# Edits to a nanobody against archaeal translation initiation factor 2 subunit beta

A loop cysteine, one of a closely spaced pair, marked the site addressed on translation initiation factor 2 subunit beta from a Candidatus Woesearchaeota archaeon. Beside its loop lay a helix rich in charged residues and another loop from nearer the N terminus. The binder was a 116-residue nanobody (VHH), numbered sequentially rather than by an antibody scheme. All structures and binding outcomes here were computed, and none was tested by experiment.

Target sequence (possibly one domain of the protein): MAFKHKYEDMLKKAYKQLPEVEATDSRFEIPKVHGRLQGNRTIITNFNQIASYLRRDESHFLKFMVRELATTCEVNNGAATFVGKHSPSVLNTKIEKYVKEFVLCKQCGKPDTELIVEKDDTFKRCEACGSKVSIRSIK

Starting nanobody: EVQLVESGGGLVQAGGSLRLSCAASGSISSAAIVGWYRQAPGKQRVVVASIFKSGITDYSNSVKGRFTISRDNAKNTVYLQMNSLKPEDTAVYYCWLRLYSGREYWGQGTQVTVSS

Predicted starting complex, target first:
């Protein structure tokens, strides 16, 4: 009981302490979550905005996050509600992993990429340098 | 504004090792990504290794298993340990960082030459 309450209090404090990012000379920001705890659930209020900013399908991003957190999720009005209490640091780490794997070009490092499905394969193609590499599909 | 200064480059025999350092004038703990790029003569600048704030690392396929990126936030320094060097690793190596705002900073570069 005491440990559970302390953990919940730490999570609520962490969400309130999330910094606002100044976008004075932004080209590609790595998104951070905005959200709150509600019982045994974690609500990410900017979920659709993150997927849109990354220029990726919400369903693709959702499948990734659900799998990484080993949980289930409902999406309503652009907000994602995950079962379980997940810290902002854990969620943002998963977003960094998504950006690394599915958004940034492995050759030039730029975010100007798209995912292309050809037959049974998925590719990440970079508009900046022309790189096209096979990547894993999320099932 | 952040200034990045690379050091540790030079001439080395194939199979040898070098350790690059990048000293930052500002705190690297606020950076979303810090990393190393390289540019070989007549080629475009490409990413070699990167490390996210969380500690997640990424490497180009050509250096994976041979190079190791690390950072020391207390010293505001990023390192690239380069082992088993090959002539194709010859390039100017640039330190680079991206803030959460998306602002990027580049170092002046340090020459690495690997002789056969």
């Amino acid at each position: 009981m005491a440990f559970k309450h302390k953990y919940e209090d730490m999570l609520k404090k962490a969400y309130k302490q999330l910094p606002e990012v100044e976008a004075t000379d932004s080209r590609f920001e790595i998104p951070k979550v905005h959200g709150r705890l509600q019982g045994n659930r974690t609500i990410i209020t900017n979920f659709n905005q993150i997927a849109s900013y990354l220029r990726r399908d919400e369903s693709h991003f959702l499948k990734f996050m659900v799998r990484e957190l080993a949980t289930t999720c409902e999406v309503n009005n652009g907000a994602a509600t995950f079962v379980g209490k997940h810290s902002p640091s854990v969620l943002n780490t998963k977003i960094e992993k998504y950006v690394k794997e599915f958004v940034l070009c492995k050759q030039c490092g730029k975010p100007d990429t798209e995912l292309i499905v050809e037959k049974d394969d998925t590719f990440k193609r970079c508009e900046a340098c022309g790189s096209k590499v096979s990547i894993r599909s999320i099932k | 504004e952040v200034q990045l200064v690379e050091s540790g480059g030079g001439l080395v025999q194939a199979g040898g090792s070098l350790r690059l350092s990048c000293a930052a004038s500002g705190s690297i703990s606020s950076a979303a990504i810090v990393g190393w790029y390289r540019q070989a003569p007549g080629k475009q600048r490409v990413v070699v290794a990167s490390i996210f704030k969380s500690g997640i690392t990424d490497y180009s396929n050509s250096v994976k298993g041979r190079f190791t990126i690390s950072r020391d936030n207390a010293k505001n320094t990023v390192y690239l340990q380069m082992n088993s060097l090959k002539p194709e690793d010859t390039a100017v190596y640039y330190c680079w960082l991206r803030l959460y705002s998306g602002r990027e900073y580049w170092g002046q570069g340090t020459q690495v030459t690997v002789s056969s």

In the starting model, the nanobody's framework met the cysteine loop. Binder Y37 rested against target C108 and hydrogen-bonded to its backbone, while binder V46 and V47 lay against target Q107, with V47 adding a bond between the backbones. In CDR1, binder A32 and I33 covered target I30.

CDR2 ran along the helix. Binder F52 contacted target I30, E96 and K100; binder S54 touched target T93 and hydrogen-bonded to E96; and binder I56 leaned on target K97. Binder T57 and Y59 made backbone hydrogen bonds with target K100 and K106, respectively, and binder D58 lay against the former lysine and formed a salt bridge with the latter. In CDR3, binder Y100 contacted target K32 and hydrogen-bonded to E96, and binder R103 paired with target D25.

Each trial applied a pair of edits to the incumbent, the best design up to that point, which was at first the starting nanobody.

## The CDR3 tip and the CDR2 strand

Trial 1. Carrying Y100→I + G102→P, the binder was predicted to be impaired in binding relative to the incumbent. Isoleucine has neither the ring that binder Y100 laid against target K32 nor the hydroxyl it offered to E96. Binder G102 had only grazed target R27, F28 and E29, but proline there would restrict the loop's backbone. The variant could not be placed reliably on the target, so its contacts were unknown and either edit might have been responsible.

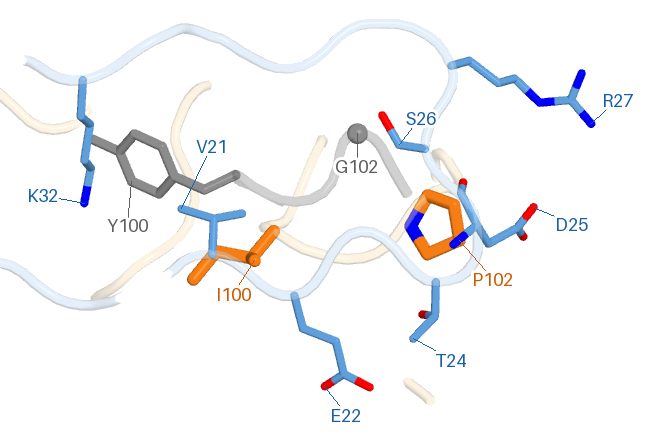
G102→P + Y100→I near target D25, R27 and K32, with the variant laid onto the earlier design's pose, old side chains in gray, new ones in orange and target residues in blue. Dashes in these pictures mark polar contacts in a single prediction; the discussion ignores those that don't recur across predictions.

Trial 2. The S54→G + G102→R variant was compared with the incumbent, and its predicted binding was judged worse. Glycine removed the hydroxyl with which binder S54 could bond to target E96, along with the side chain beside T93. Arginine at binder position 102 brought bulk and positive charge toward target R27. Both were plausible costs, although no dependable model of the complex emerged to separate them.

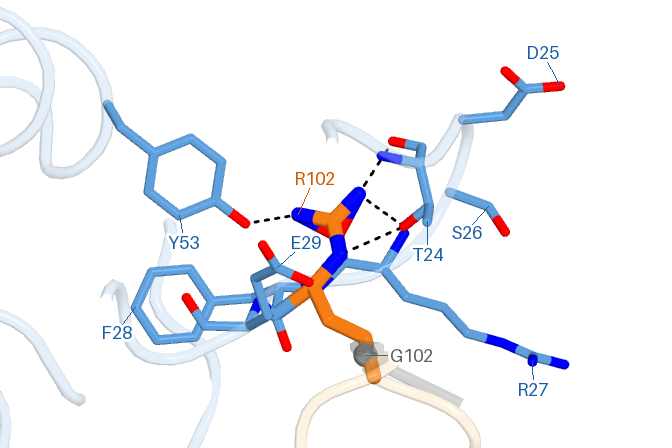
G102→R beside target R27, F28 and E29.

Trial 3. The binder with Y59→V + G102→D was predicted to underperform the incumbent, and its placement was uncertain. Binder Y59 had bonded to target K106 through the backbone, which valine could in principle still do. Aspartate at binder position 102 might have suited target R27 but would also approach the acidic E29. The original contacts offered no clear explanation.

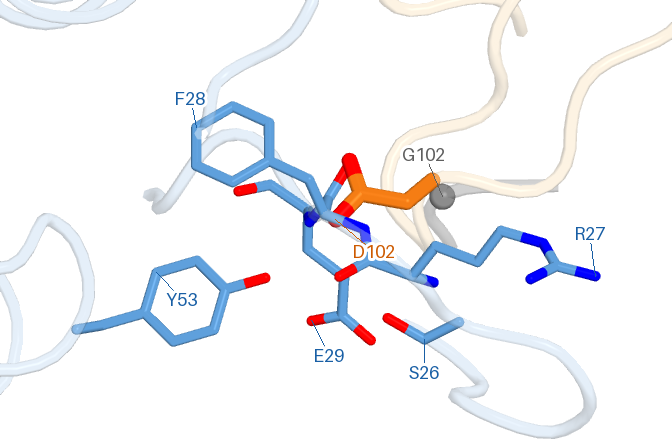
G102→D near target R27, F28 and E29, with the variant laid onto the earlier design's pose.

Trial 4. For S54→R + Y100→K, the computed verdict was that binding worsened. Both original binder residues had hydrogen-bonded to target E96, and cationic replacements might seem a good match for that glutamate. However, target K32 and K97 were also close, and arginine is far larger than the serine that had fitted against T93. No trustworthy pose was obtained, so repulsion and crowding remained conjectures.

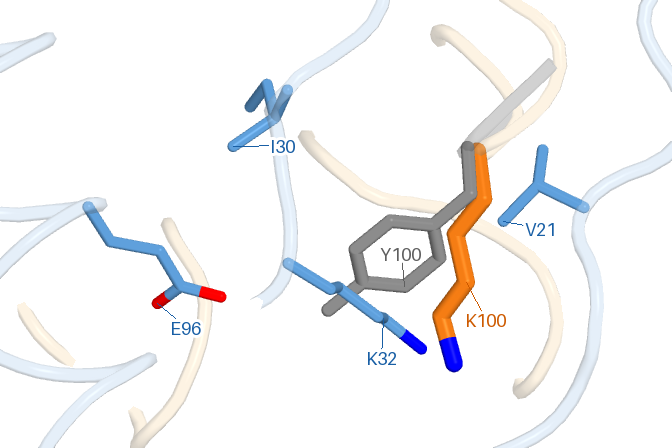
Y100→K near target I30, K32 and E96, with the variant laid onto the earlier design's pose.

Trial 5. S54→P + Y100→H was examined next and was predicted to reduce binding. Proline lacks both the hydroxyl and the backbone NH of binder S54, leaving nothing to donate to target E96. Histidine kept a ring at binder position 100 but had less reach than tyrosine toward target K32 and E96. The binding orientation was again unresolved.

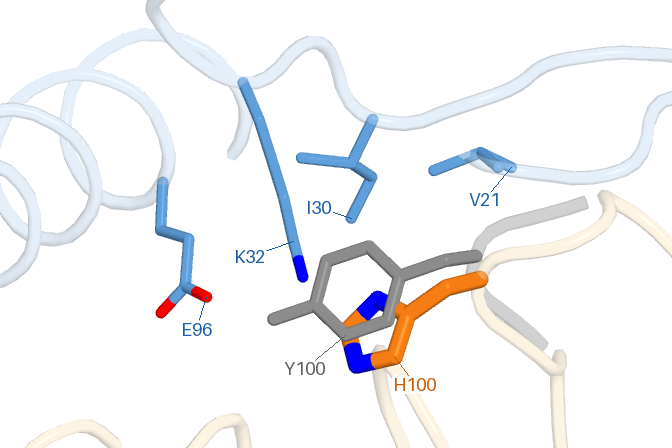
Y100→H near target I30, K32 and E96, with the variant laid onto the earlier design's pose.

Trial 6. With F52→L + R103→A, the binder's expected binding was weaker than the incumbent's, and no firm pose was found. Binder F52 had spanned target I30 and the aliphatic portions of E96 and K100, a surface that leucine would probably cover less fully. Alanine at binder position 103 could not maintain the salt bridge to target D25. The cost could not be assigned to either edit alone.

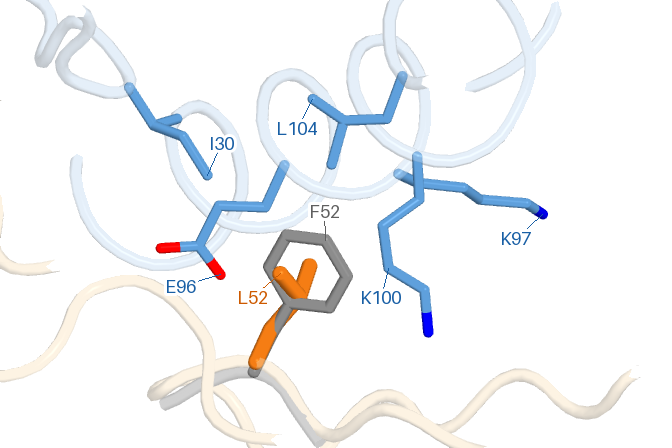
F52→L among target I30, E96, K97, K100 and L104.

## The rim near target R27, F28 and E29

Trial 7. The K53→I + S101→R variant was judged worse than the incumbent in predicted binding. Binder K53 had only brushed target E96, and binder S101 had been similarly marginal against target R27 and E29. The edits put a hydrophobic group near the helix glutamate and a long cation near a loop of mixed charge. With the variant's position on the target in doubt, these faint original contacts explained little.

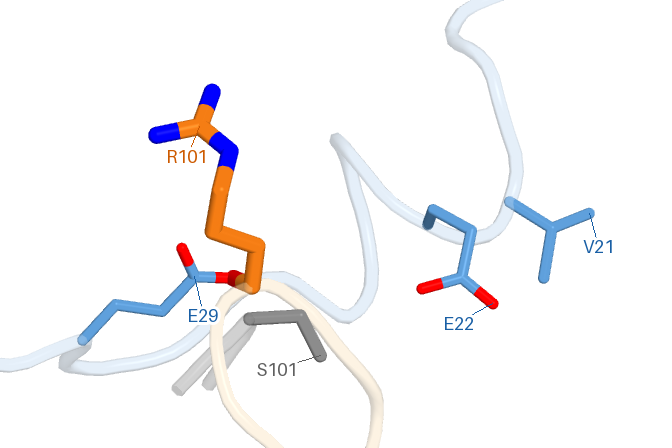
S101→R near target V21, E22 and E29.

Trial 8. The binder bearing R98→T + G102→T was predicted to bind less well than the incumbent and gave no reliable complex. Binder R98 had lightly touched target F28, L104, G109 and P111, and threonine would shorten that reach considerably. This was also another loss involving binder G102, after proline, arginine and aspartate. The turn may have needed glycine's flexibility or small size, although each replacement came with another edit. The starting design remained the incumbent.

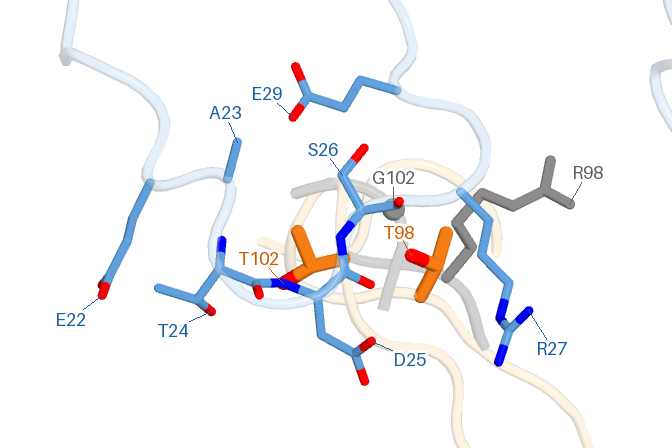
G102→T + R98→T near target D25, R27 and E29, with the variant laid onto the earlier design's pose.

Trial 9. The computed verdict on K53→N + S101→T was that binding improved greatly, and both edits were carried forward. The local contacts did not account for the gain. Binder N53 had no persistent contact with the target, and binder T101 skimmed target R27 and E29 much as serine had. Removing a lysine near the target's several lysines may have helped, as may a β-branched residue steadying CDR3. Trial 7 had also removed that lysine, however, so the identity of the replacements evidently mattered.

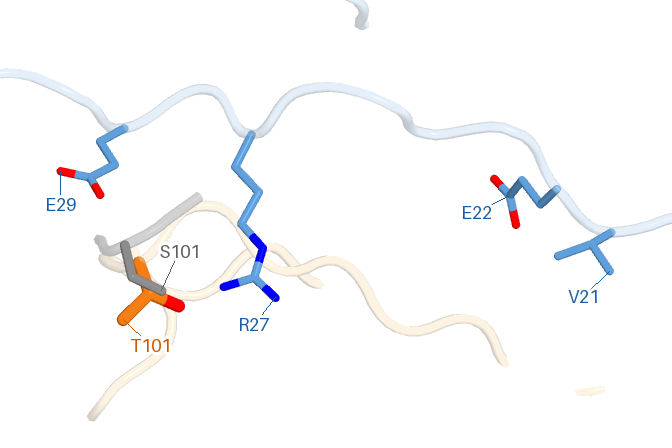
S101→T beside target R27 and E29, with V21 and E22 also drawn.

Trial 10. R98→N + E104→T was tested on this new incumbent and was predicted to enhance binding. Where arginine had made only glancing contacts, binder N98 hydrogen-bonded to the backbone of target F28. A short amide is well suited to an accessible peptide group, making this a plausible source of the gain, though the edit was not isolated. Binder position 104 made no lasting target contact as either glutamate or threonine. Both edits were retained, despite the loss of a contact that binder I56 had made with target K100 in the preceding model.

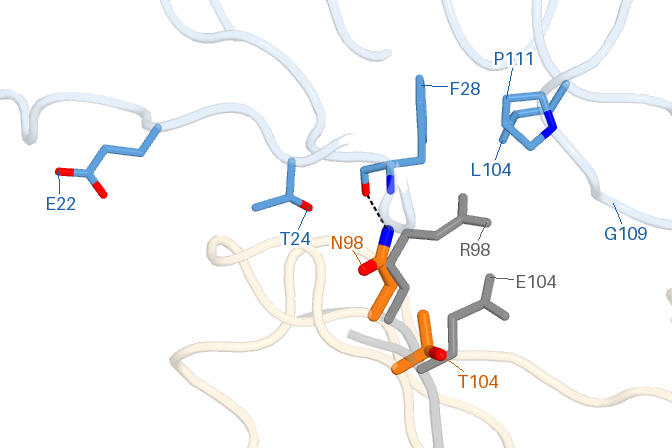
R98→N + E104→T with target F28, L104, G109 and P111.

## CDR3 between target R27 and K32, and CDR2 on the helix

By this stage the modelled CDR3 contacts differed from those at the start. Binder Y100 still lay against target K32 but no longer bonded to E96, and binder R103 sat near the like-charged target R27 instead of pairing with D25.

Trial 11. Carrying N98→S + Y100→N, the binder was predicted to be severely impaired relative to the incumbent. Binder S98 only grazed target F28, without the backbone hydrogen bond. Binder N100 gave up the contact with target K32 and merely brushed E29. Both shorter side chains thus appeared to fall short of their former partners. An unfavorable approach of binder K64 to target K106 also disappeared, but evidently did not compensate.

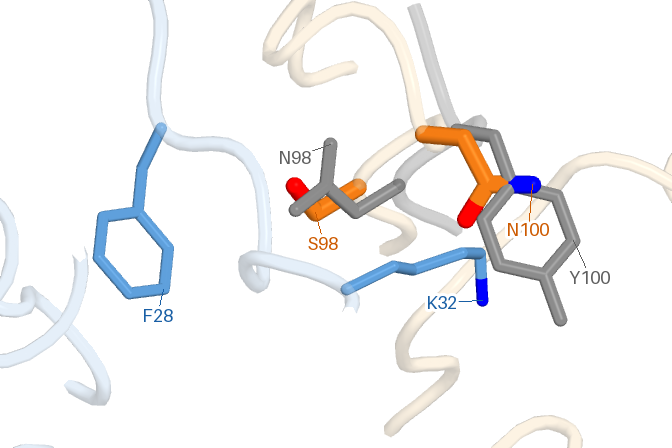
Y100→N + N98→S near target F28 and K32.

Trial 12. The S54→P + R103→M variant was assessed against the incumbent, and its predicted binding was judged far worse. Methionine removed the positive charge near target R27, which should in itself have been helpful. As in trial 5, however, proline could not reproduce the hydrogen bond from binder S54 to target E96. That made it the likelier culprit, though the variant could not be positioned well enough to tell.

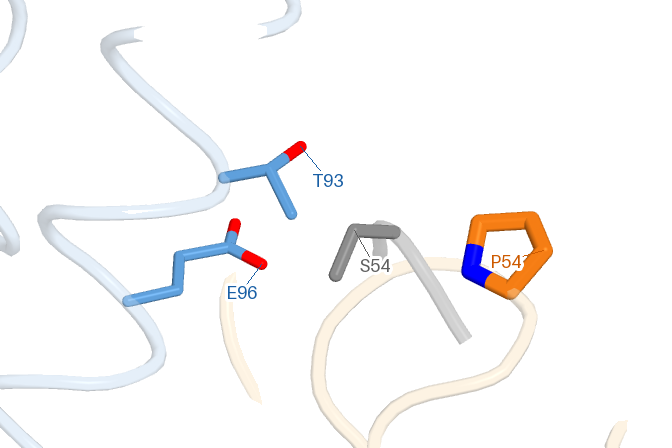
S54→P beside target T93 and E96, with the variant laid onto the earlier design's pose.

Trial 13. The binder with Y100→Q + G102→I was predicted to underperform the incumbent by a wide margin, with no credible pose. Glutamine replaced the ring that had rested on target K32, and isoleucine put a bulky, branched group where glycine had skirted target R27, F28 and E29. The result fitted the earlier losses involving binder G102, without excluding a cost at binder position 100.

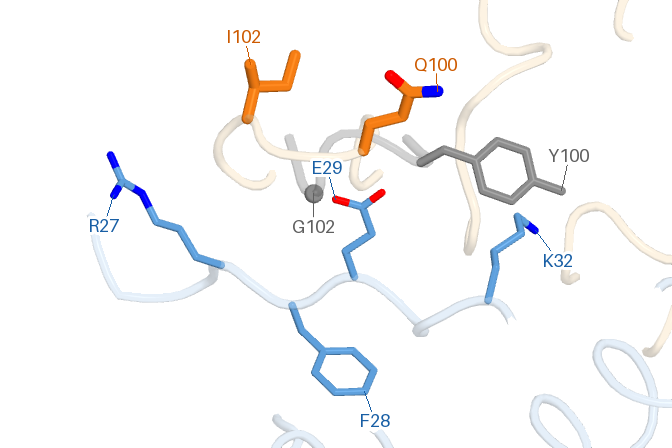
Y100→Q + G102→I near target R27, F28, E29 and K32.

Trial 14. For N98→S + R103→K, the computed verdict was that binding worsened. Serine again failed to preserve the hydrogen bond to the backbone of target F28. Binder K103 had no stable target contact, so the close approach to target R27 was gone, yet the pair still lost. Together with trial 11, this supported a role for the bond made by binder N98. The larger loss in that trial suggested that Y100→N was a more costly partner than R103→K.

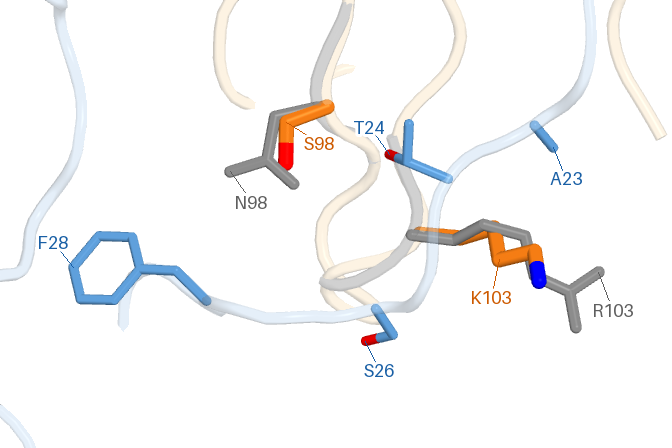
R103→K + N98→S near target T24, S26 and F28, with the old binder laid onto the new pose.

Trial 15. I56→N + N98→R was examined and was predicted to reduce binding sharply, leaving the orientation uncertain. Binder I56 had lain along target K97, whose methylene groups offer a hydrophobic surface despite the terminal charge. Asparagine would suit that surface less well. Restoring arginine at binder position 98 also removed the amide that had bonded to target F28.

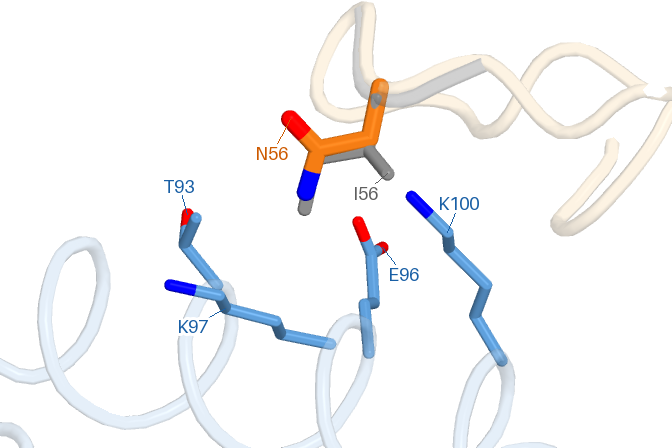
I56→N near target T93, E96, K97 and K100, with the variant laid onto the earlier design's pose.

Trial 16. Carrying Y100→R + R103→Q, the binder was predicted to be improved in binding, and it became the incumbent. Neutral binder Q103 lightly touched target R27, ending the confrontation between arginines. Binder R100 only skimmed target E29 and K32, so close packing by tyrosine was not indispensable. Elsewhere, binder F52 gained a contact with target L104, and binder K64 no longer approached target K106. Reduced repulsion and fuller packing may explain the gain, but neither edit could be credited alone, and relief at R27 had not sufficed in trial 14.

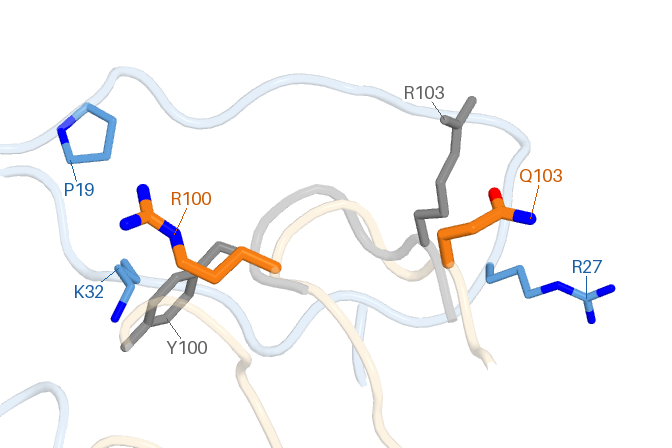
Y100→R + R103→Q near target P19, R27 and K32.

## The contacts with target K97, K100 and I30

Trial 17. The I56→D + N98→R variant was judged far worse than the incumbent in predicted binding. Binder I56 now contacted both target T93 and K97. Aspartate might have paired with the lysine, but it sacrificed hydrophobic surface and brought negative charge near target E96. No reliable pose resulted. Because this trial and trial 15 both gave up binder N98 and its bond to target F28, neither established the cost of replacing I56 alone.

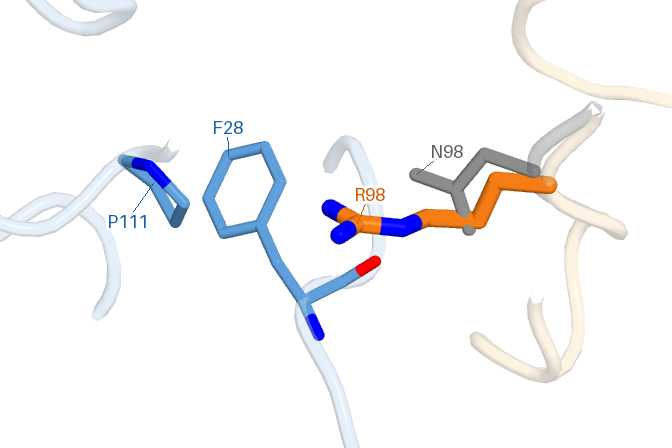
N98→R near target F28 and P111, with the variant laid onto the earlier design's pose.

Trial 18. The binder bearing A32→L + D58→N was predicted to fall far short of the incumbent in binding and could not be placed with any assurance. Binder A32 already touched target I30, so leucine may have overfilled the space. Asparagine kept roughly the shape of binder D58, which lay against target K100, but lacked the charge for its salt bridge with K106. Either edit could have disturbed the interface.

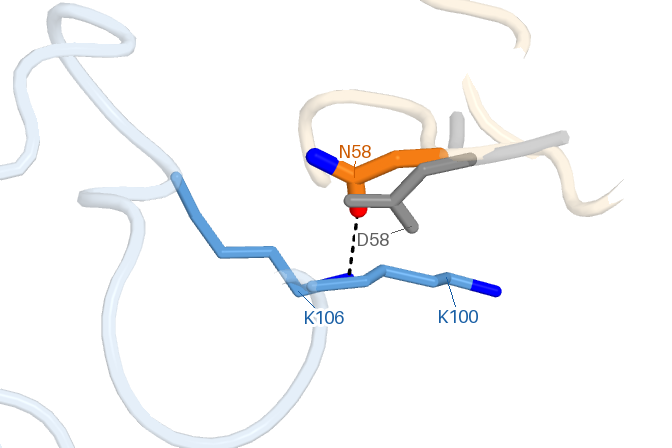
D58→N beside target K100 and K106.

## The resulting interface

The best design overall was that of trial 16, which carried K53→N + R98→N + Y100→R + S101→T + R103→Q + E104→T. It was predicted to bind far better than the starting nanobody, and its interface was modelled with confidence.

Final nanobody: EVQLVESGGGLVQAGGSLRLSCAASGSISSAAIVGWYRQAPGKQRVVVASIFNSGITDYSNSVKGRFTISRDNAKNTVYLQMNSLKPEDTAVYYCWLNLRTGQTYWGQGTQVTVSS

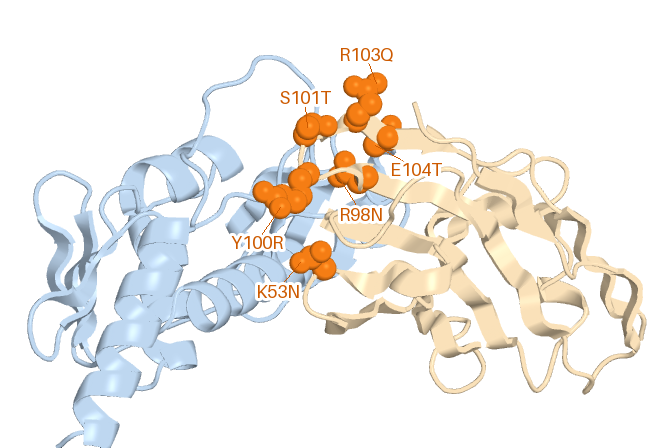
The whole final complex, with the target in pale blue, the binder in pale orange and the side chains that differ from the start as orange spheres.

The predictions favored keeping the original CDR1, CDR2 and framework contacts. Binder Y37, V46 and V47 held target Q107 and C108 through packing and bonds to the backbone, although they were never varied. Binder T57 and Y59 added backbone bonds with target K100 and K106. Around target I30, the preferred arrangement was a small residue at binder position 32, hydrophobic I33, and aromatic F52 reaching across to target E96, K100 and L104. The helix was best served by a small hydrogen-bond donor at binder position 54 for target E96 and an aliphatic side chain at 56 for target T93 and K97. An acid at binder position 58 complemented target K106.

At the rim, the predictions favored a short amide at binder position 98 for the backbone of target F28, glycine at 102, and neutral glutamine at 103, paired with arginine at 100, near target R27. Binder N53, T101 and T104 accompanied gains without forming substantial contacts. With the caveat that every edit was tested in a pair, the changes to avoid were adding a side chain at binder position 102, enlarging 32, placing proline at 54, making 56 polar, neutralizing 58, and giving up the asparagine at 98.